The binder covers a patch of β-strands and neighboring loops on a DOMON-like domain-containing protein from Sphingomonadaceae. The strands expose hydrophobic side chains among charged ones, while the loops offer proline rings and backbone groups available for hydrogen bonding.

Target sequence: MDAVIAKRALLPFPGQSVPNIQIAAKLSRTLTDLLEIEYSVTGKVEALRVAELAVPERRDALWRTTCFEAFVRPGRAKHYREYNFAPSRNYAIYDFERYREGMAVADSAVPPRIFVDSDSDRLSVTAMVDPGDWWVAGSRWGLSAVIEDRDGGISHWALAHPSEKPDFHDPSCFALQLPAPKRS

Starting 90-residue minibinder: MARRKKIDKELLRAVAKSMKIEVDKIGDNSVVLKVGGRDPYDVALYIYYQVMAPHNLSRTREAMREAEVTQLSDKEVEYRFGDKIIRLIK

Computed backbone of the complex, before any changes:
């Protein structure tokens, strides 16, 4: 069945106005060798700005409101991929040649399938991702979220915050190695 | 609990287009999709979640486990959920 391969808390950037929530990520390999990433927000979820469900499609600038993100850098490479998973089920995928440079929309990538479950004290956003050749032995992953509350406050949540300002693209944020799937 | 009796054809076409899944045929109670190199299970799971209900991943997984699965050929598999059918062509 699905195999859980990692669980992590996302930490808010120090000094920001933080809603009364906790964010956890659970990563699993599915039976069909997809990467399942479940972001669970618990607490005062009603205080958050969460986009309504829509017909899923690719959109830019999803991070301007509540949005969950994953980053992957294969092996020791400088290039990396950014995924955006919105609670609306909209998505975006960008490829970078190196730190914040050479950005291109990854038009040929398999769209992630996003599942959303929500109530007054829990929001679950689950992305089923086919990372293809990006998930190899030694690949490093970053997980993050932008959270907007109903007052317009923005908080940044990630595995790590190595810089003096929020920066999800910082290679030090890619703090997670996952067991790579068997290639066949 | 109120459940949809017919497949919402406009919704299915929109979801399929955005997910780059080709629709071969749509009826009131059945859909035939070309999966384009993706695993038929993954396509069926997502289409069920989006179009047939419930809009909950756990419930969708339960429905997938209970579905009657028929391998029609080397390239075609059918998932039956009571009176609803998702058929997938490789």
């Amino acid at each position: 069945m699905d195999a859980v391969i990692a669980k992590r808390a996302l930490l808010p950037f120090p000094g920001q106005s933080v809603p009364n929530i906790q964010i956890a990520a659970k990563l699993s390999r599915t039976l069909t060798d997809l990467l399942e990433i479940e972001y669970s927000v618990t607490g005062k979820v009603e205080a958050l700005r969460v986009a309504e469900l829509a017909v899923p499609e690719r959109r830019d600038a999803l991070w301007r409101t509540t949005c969950f993100e994953a980053f992957v850098r294969p092996g020791r490479a400088k290039h990396y991929r950014e995924y955006n998973f919105a609670p609306s089920r909209n998505y975006a995928i960008y490829d970078f040649e190196r730190y914040r440079e050479g950005m291109a929309v990854a038009d040929s990538a398999v769209p992630p399938r996003i599942f959303v479950d929500s109530d007054s004290d829990r929001l679950s956003v689950t992305a089923m991702v086919d990372p293809g050749d990006w998930w190899v032995a030694g690949s490093r992953w970053g997980l993050s979220a932008v959270i907007e509350d109903r007052d317009g406050g923005i908080s940044h949540w990630a595995l790590a915050h190595p810089s003096e300002k929020p920066d999800f693209h910082d290679p030090s944020c890619f703090a997670l190695q996952l067991p790579a799937p068997k290639r066949s | 609990m109120a459940r949809r009796k017919k497949i919402d054809k406009e919704l299915l076409r929109a979801v399929a287009k955005s997910m780059k899944i080709e629709v071969d045929k749509i009826g009131d109670n059945s859909v035939v999709l070309k999966v384009g190199g993706r695993d038929p299970y993954d396509v069926a799971l997502y289409i069920y979640y989006q179009v047939m209900a419930p809009h909950n991943l756990s419930r969708t997984r339960e429905a997938m486990r209970e579905a009657e699965v028929t391998q029609l050929s080397d390239k075609e598999v059918e998932y039956r959920f009571g009176d609803k059918i998702i058929r997938l062509i490789k």

At the start, the binder's first helix lies against target P56 and P111. Its second and third helices surround target F115 with L45, Y46, Y49 and L57, and binder R61 pairs with target D2 and E36. All structures and binding effects described here are computed predictions, not laboratory measurements.

Each round mutates the best binder so far, called the reference.

## Round 1: Q50K+N56Q+L57I

Q50K+N56Q+L57I is predicted to impair binding severely. In the reference, binder Q50 rests on target P56 and hydrogen-bonds to target R89, binder N56 grazes target D117, and binder L57 sits against target F115, T126 and M128. The variant cannot be placed reliably. Lysine may be repelled by the arginine, or isoleucine may fit the leucine's site poorly, but these effects cannot be separated here.

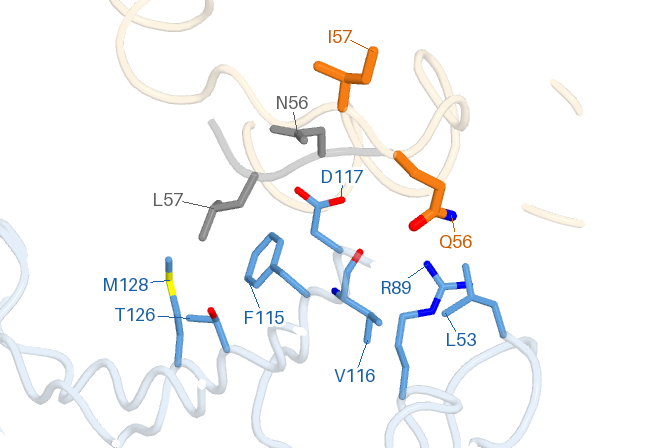
L57I and N56Q are overlaid on the reference pose near target F115, D117 and M128, with old side chains gray, new ones orange and target residues blue. Each close-up shows one of several predicted models, with close polar atoms joined by dashes; the text follows the consensus of the predictions, so the two can differ.

## Round 2: R38V+D42K+Y46H+Y49R

R38V+D42K+Y46H+Y49R is computed to be strongly unfavorable, so the starting design remains the reference. Removing binder R38 might ease repulsion from target R113. However, the set also replaces binder D42, which hydrogen-bonds to target T32, and both tyrosines that cover target F115. No dependable pose emerges, and the loss of aromatic packing is one plausible cause.

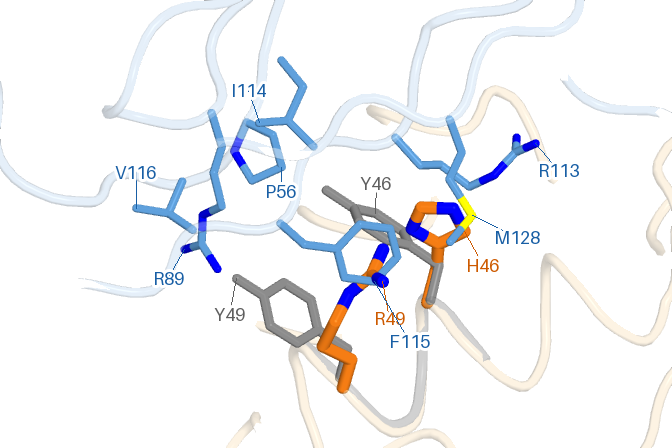
Y49R and Y46H are superimposed on the reference pose beside target R113, F115 and V116.

## Round 3: M19Q

M19Q is predicted to improve binding and is carried forward. The methionine, on the first helix, lies against target P56, P111 and R113. Glutamine keeps the contact with target R113 and adds a hydrogen bond to the backbone of target P112. Pairing an amide with exposed backbone appears to outweigh the lost packing, including that of binder S18 against target E57.

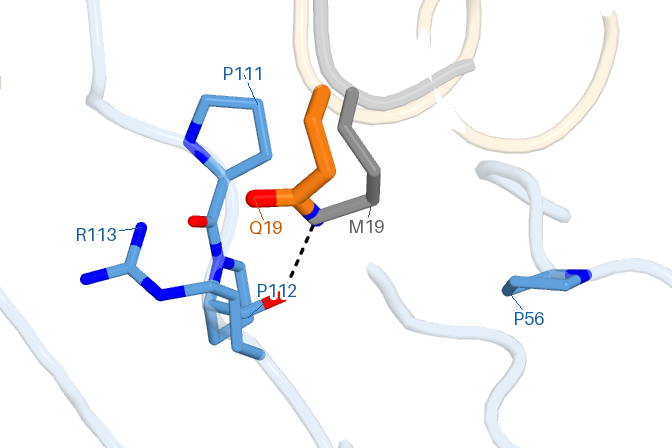
M19Q is shown with target P56, P111, P112 and R113.

## Round 4: R61K

R61K is computed to be roughly neutral and is not adopted. Lysine forms the same salt bridges from the third helix to target D2 and E36, suggesting that either positive side chain suits this acidic pair. A new hydrogen bond from binder N56 to target D117 brings no evident gain.

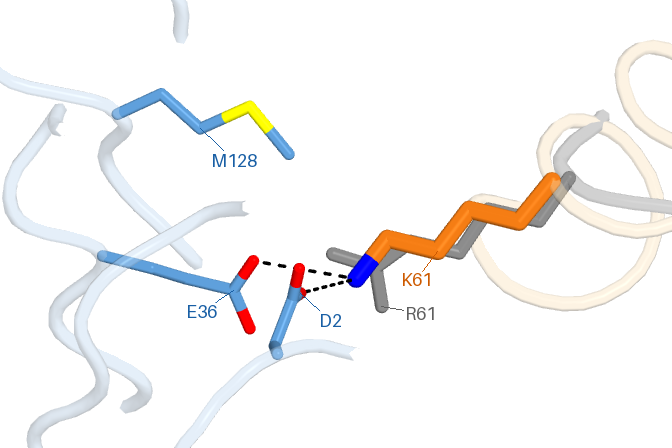
R61K appears beside target D2, E36 and M128.

## Round 5: L45M+Q50R+L57M

Together, L45M+Q50R+L57M are predicted to impair binding greatly. Both binder leucines touch target F115 in the reference, and binder Q50 bonds to target R89. The variant has no trustworthy pose. Flexible methionines may hold the aromatic ring less snugly, and the new arginine would face a like charge.

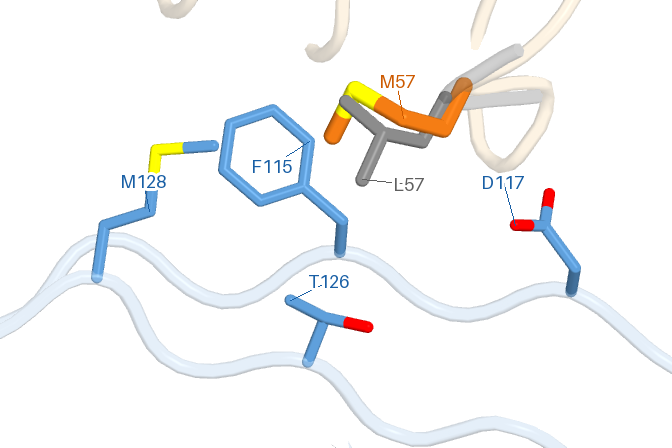
L57M is laid over the reference pose near target F115, T126 and M128.

## Round 6: I26V

I26V leaves predicted binding about the same, and the reference stands. Neither side chain at this position in the binder's first strand makes lasting contact with the target, which fits the outcome. The hydrogen bond between binder N56 and target D117 appears again without clear benefit.

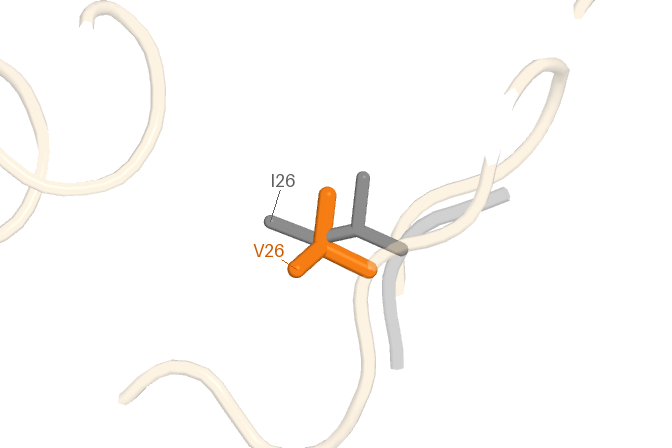
I26V is shown with no target residue near enough to draw.

## Round 7: Q50Y

On its own, Q50Y is computed to be highly unfavorable. Glutamine fits against target P56 and R89 and hydrogen-bonds to the latter, whereas the tyrosine variant finds no reliable placement. One substitution here is therefore enough to disrupt the modeled complex, perhaps because a large, rigid ring does not fit the space.

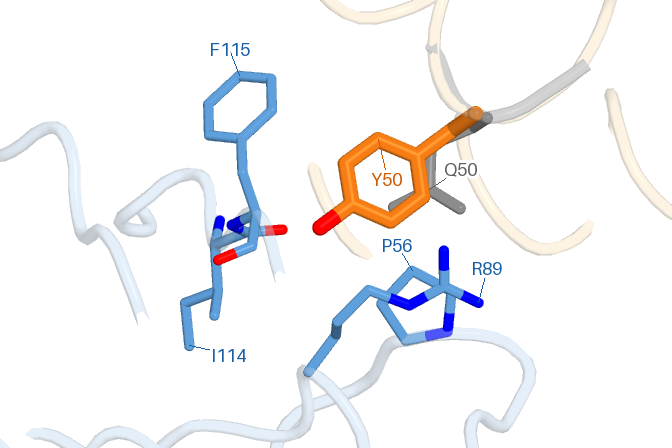
Q50Y is overlaid on the reference pose among target P56, R89, I114 and F115.

## Round 8: R38Q+D39E+D42E+L57F

R38Q+D39E+D42E+L57F is predicted to impair binding. Locally the changes look reasonable: binder Q38 replaces a like-charge encounter with a hydrogen bond to target R113, both glutamates still reach target T32, and binder F57 keeps the leucine's partners.

The cost may lie on the first helix. Binder Q19 trades its bond to target P112 and its packing against target R113 for a hydrogen bond to that arginine, and binder S18 loses a backbone hydrogen bond to target Y91. Contacts far from a mutation deserve inspection too.

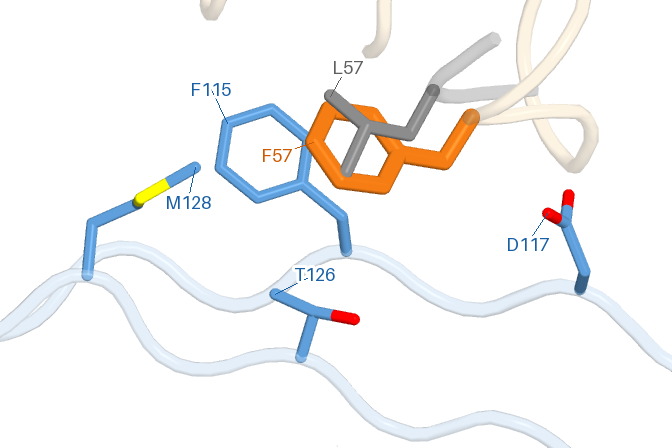
L57F is shown against target F115, D117, T126 and M128.

## Round 9: A14F+R38M+L57F

The combination A14F+R38M+L57F is computed to be unfavorable. Binder F14 makes fuller contact with target V55 than alanine does, and binder M38 only brushes target R113. However, binder F57 lacks the leucine's contact with target M128, and binder Q19 and K20 lose their bonds to the backbone of target P112 and D107, respectively. As in round 8, the larger ring at position 57 may disturb the first helix's fit, although neither round isolates it.

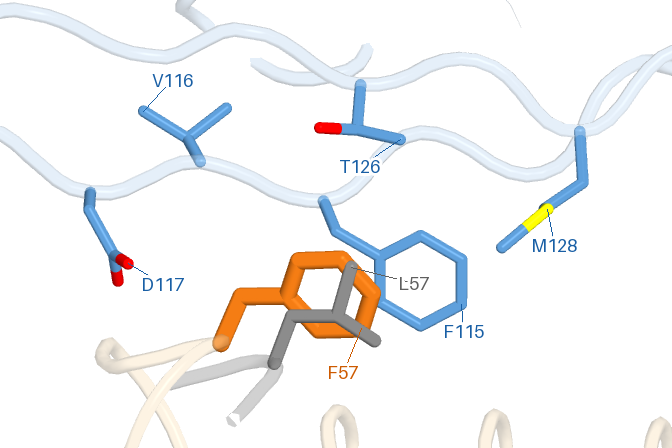
L57F appears with target F115, V116, D117, T126 and M128.

## Round 10: G27D+Q50M+R61K

G27D+Q50M+R61K is predicted to impair binding sharply. The binder adopts a different pose, with position 50 leaving target P56 and R89 for target L34 and M128. Binder K61 retains the salt bridges, and loop position 27 has no persistent target contact before or after. Since R61K alone is neutral, suspicion falls on Q50M, though losing a loop glycine could also matter.

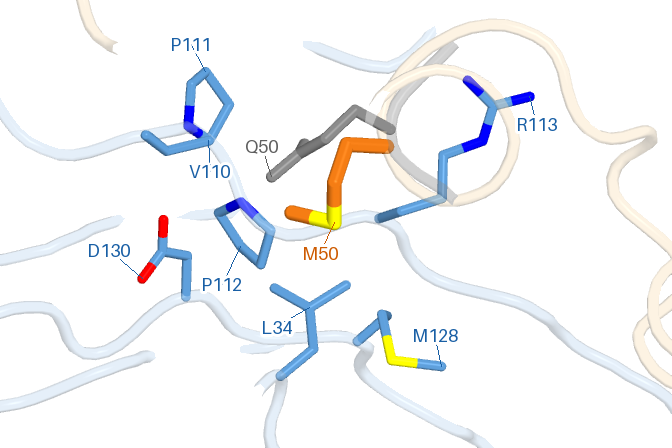
Q50M is shown near target L34, R113 and M128, with the old binder laid onto the new pose.

## Round 11: D42E+L57M+R61K

D42E+L57M+R61K is computed to be very unfavorable. These conservative changes involve the hydrogen bond to target T32, the packing around target F115 and the salt bridges to target D2 and E36, and they leave no credible pose. D42E and R61K each appear in earlier variants that keep their placement, so L57M is the likeliest cause, unless the combination itself is responsible.

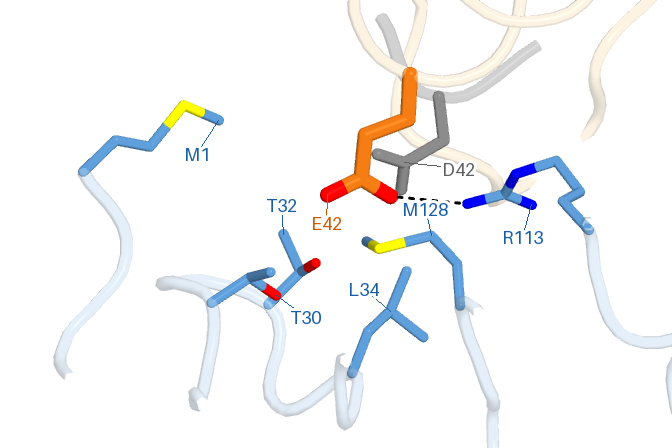
D42E is shown near target T30, T32 and L34.

## Round 12: A14E+V15D+Y46R

A14E+V15D+Y46R is predicted to impair binding drastically, leaving the round 3 design as the reference. Binder A14 lightly touches target V55 and P56, binder V15 rests on that proline, and binder Y46 covers target R113 and F115. The variant's position is unresolved. Acids probably suit the nonpolar loop residues poorly, while arginine would replace aromatic packing with a positive charge beside target R113.

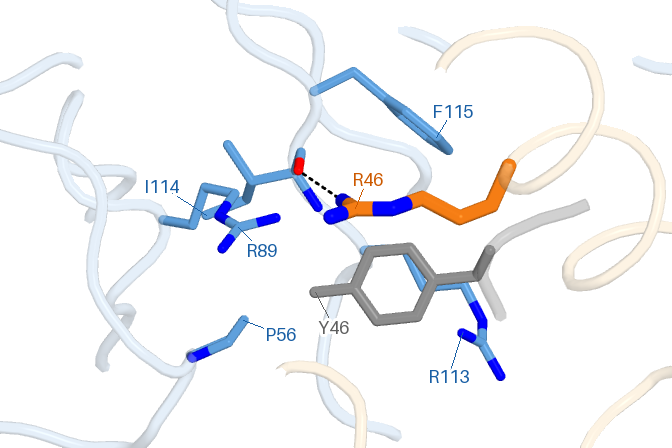
Y46R appears near target R89, R113 and F115.

## Round 13: S18V+K20R+H55G+R61K

S18V+K20R+H55G+R61K is computed to be favorable, and all four mutations enter the reference. Binder V18 exchanges serine's hydrogen bonds for packing against target P56 and E57. Binder R20 keeps lysine's contacts with target D107 and P111 and adds a bond to the backbone of target A109, as arginine's branched tip allows.

Binder G55 gives up histidine's contact with target L53 and just grazes target V116, while binder K61 preserves the salt bridges. Binder Y49 also gains contact with target R89. A better fit along the target's loops is a reasonable explanation, but no single mutation can be credited.

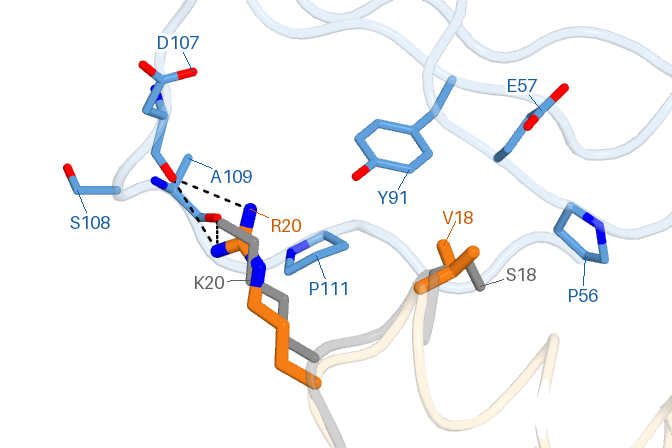
K20R and S18V are shown with target P56, E57, D107, A109 and P111.

## Round 14: K5E+Q50I+N56K

K5E+Q50I+N56K is predicted to improve binding and becomes the new reference. Binder I50 lies against target R89 in place of glutamine's hydrogen bond. It no longer touches target P56, but binder V15 gains that contact. Binder K56 leans on target D117 as asparagine does, now with a complementary charge, and position 5 remains without regular target contact.

The individual contributions are unknown, but the hydrogen bond at position 50 is evidently dispensable in this design. Size and shape may matter more there than polarity.

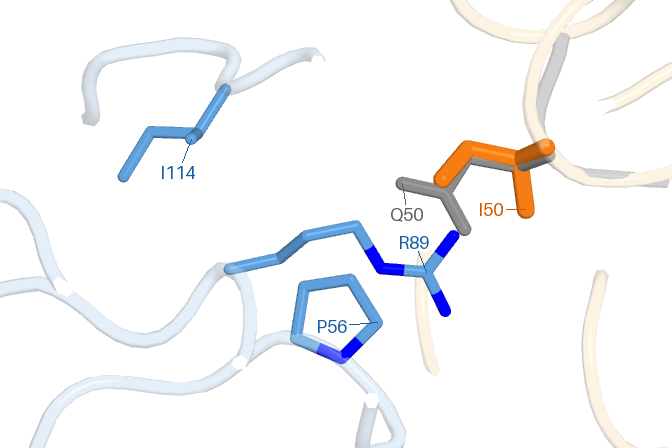
Q50I is shown beside target P56, R89 and I114.

## Round 15: K56Y

The single mutation K56Y is computed to be strongly unfavorable. Lysine sits against target D117, whereas tyrosine only skims target F115, V116 and D117 in an altered pose. Because asparagine also supports the original pose, the ring's bulk may matter more than the lost charge.

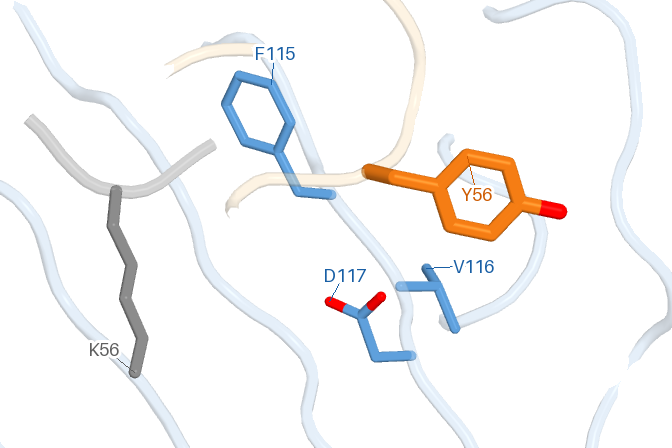
K56Y appears near target F115, V116 and D117, with the old binder superimposed on the new pose.

## Round 16: L57V

L57V is predicted to impair binding severely. Leucine spans target F115, T126 and M128, but with valine the binder shifts and this position ends up against target D2 and E36. The shorter, β-branched side chain probably cannot fill the original site. Together with the earlier isoleucine, methionine and phenylalanine variants, this suggests that leucine's shape matters as well as its hydrophobicity.

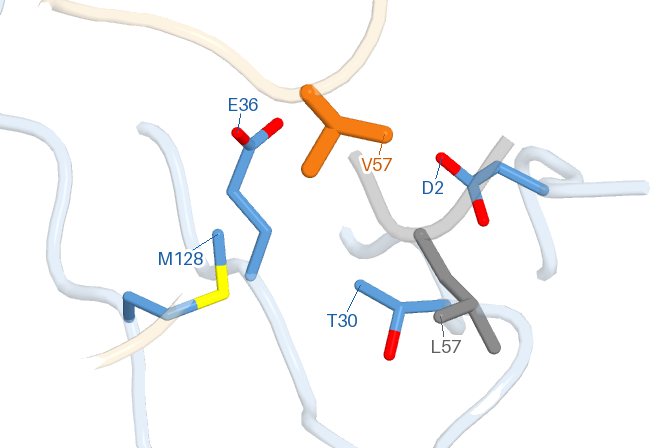
L57V is shown near target D2, T30, E36 and M128, with the old binder overlaid on the new pose.

## Round 17: D39Q

D39Q is computed to make little difference and is not kept. Both side chains touch target T32 from a binder loop, so the negative charge seems unnecessary here.

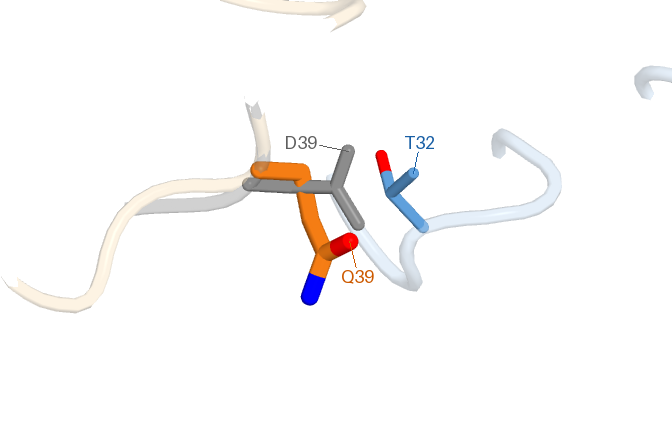
D39Q is shown next to target T32.

## What the predictions favor

The best design is the reference from round 14, which is predicted to bind far better than the start and has a confidently modeled interface. It carries K5E+S18V+M19Q+K20R+Q50I+H55G+N56K+R61K.

Final sequence: MARREKIDKELLRAVAKVQRIEVDKIGDNSVVLKVGGRDPYDVALYIYYIVMAPGKLSRTKEAMREAEVTQLSDKEVEYRFGDKIIRLIK

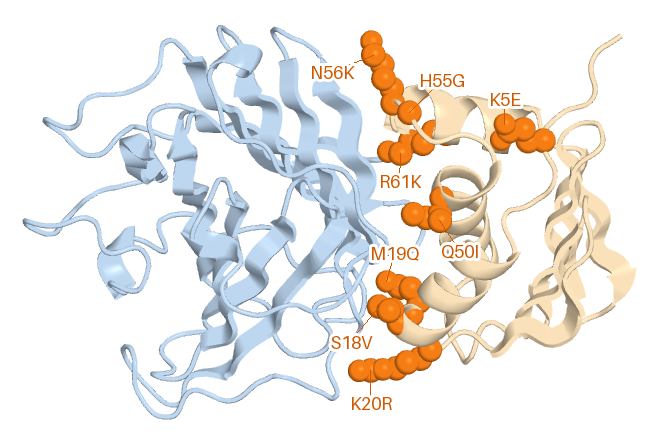
The final complex is shown with the target pale blue, the binder pale orange and side chains that differ from the start as orange spheres.

The predictions favor a hydrophobic cluster around target F115, made of binder L45, Y46, Y49 and L57, with Y49 also bonding to the backbone of target V116. The evidence is most direct for leucine at position 57, since the other three are only mutated in groups.

Along the target's loops, the favored binder places nonpolar V15 near target P56 and V18 against target E57 and Y91. Its Q19 and R20 hydrogen-bond to the backbone of target P112 and D107, and M19Q is the only improvement shown in isolation. Binder position 50 accepts isoleucine or glutamine against target R89, and position 56 accepts lysine or asparagine beside target D117. Binder D42 supplies a hydrogen bond to target T32, and either lysine or arginine at position 61 serves target D2 and E36. Binder positions 26 and 39 tolerate the mild changes tried.

The predictions argue against tyrosine at binder positions 50 and 56 and against shortening L57. Less directly, they also discourage other replacements of that leucine, acidic side chains facing target V55 and P56, and new positive charges on the second helix near target R89 and R113.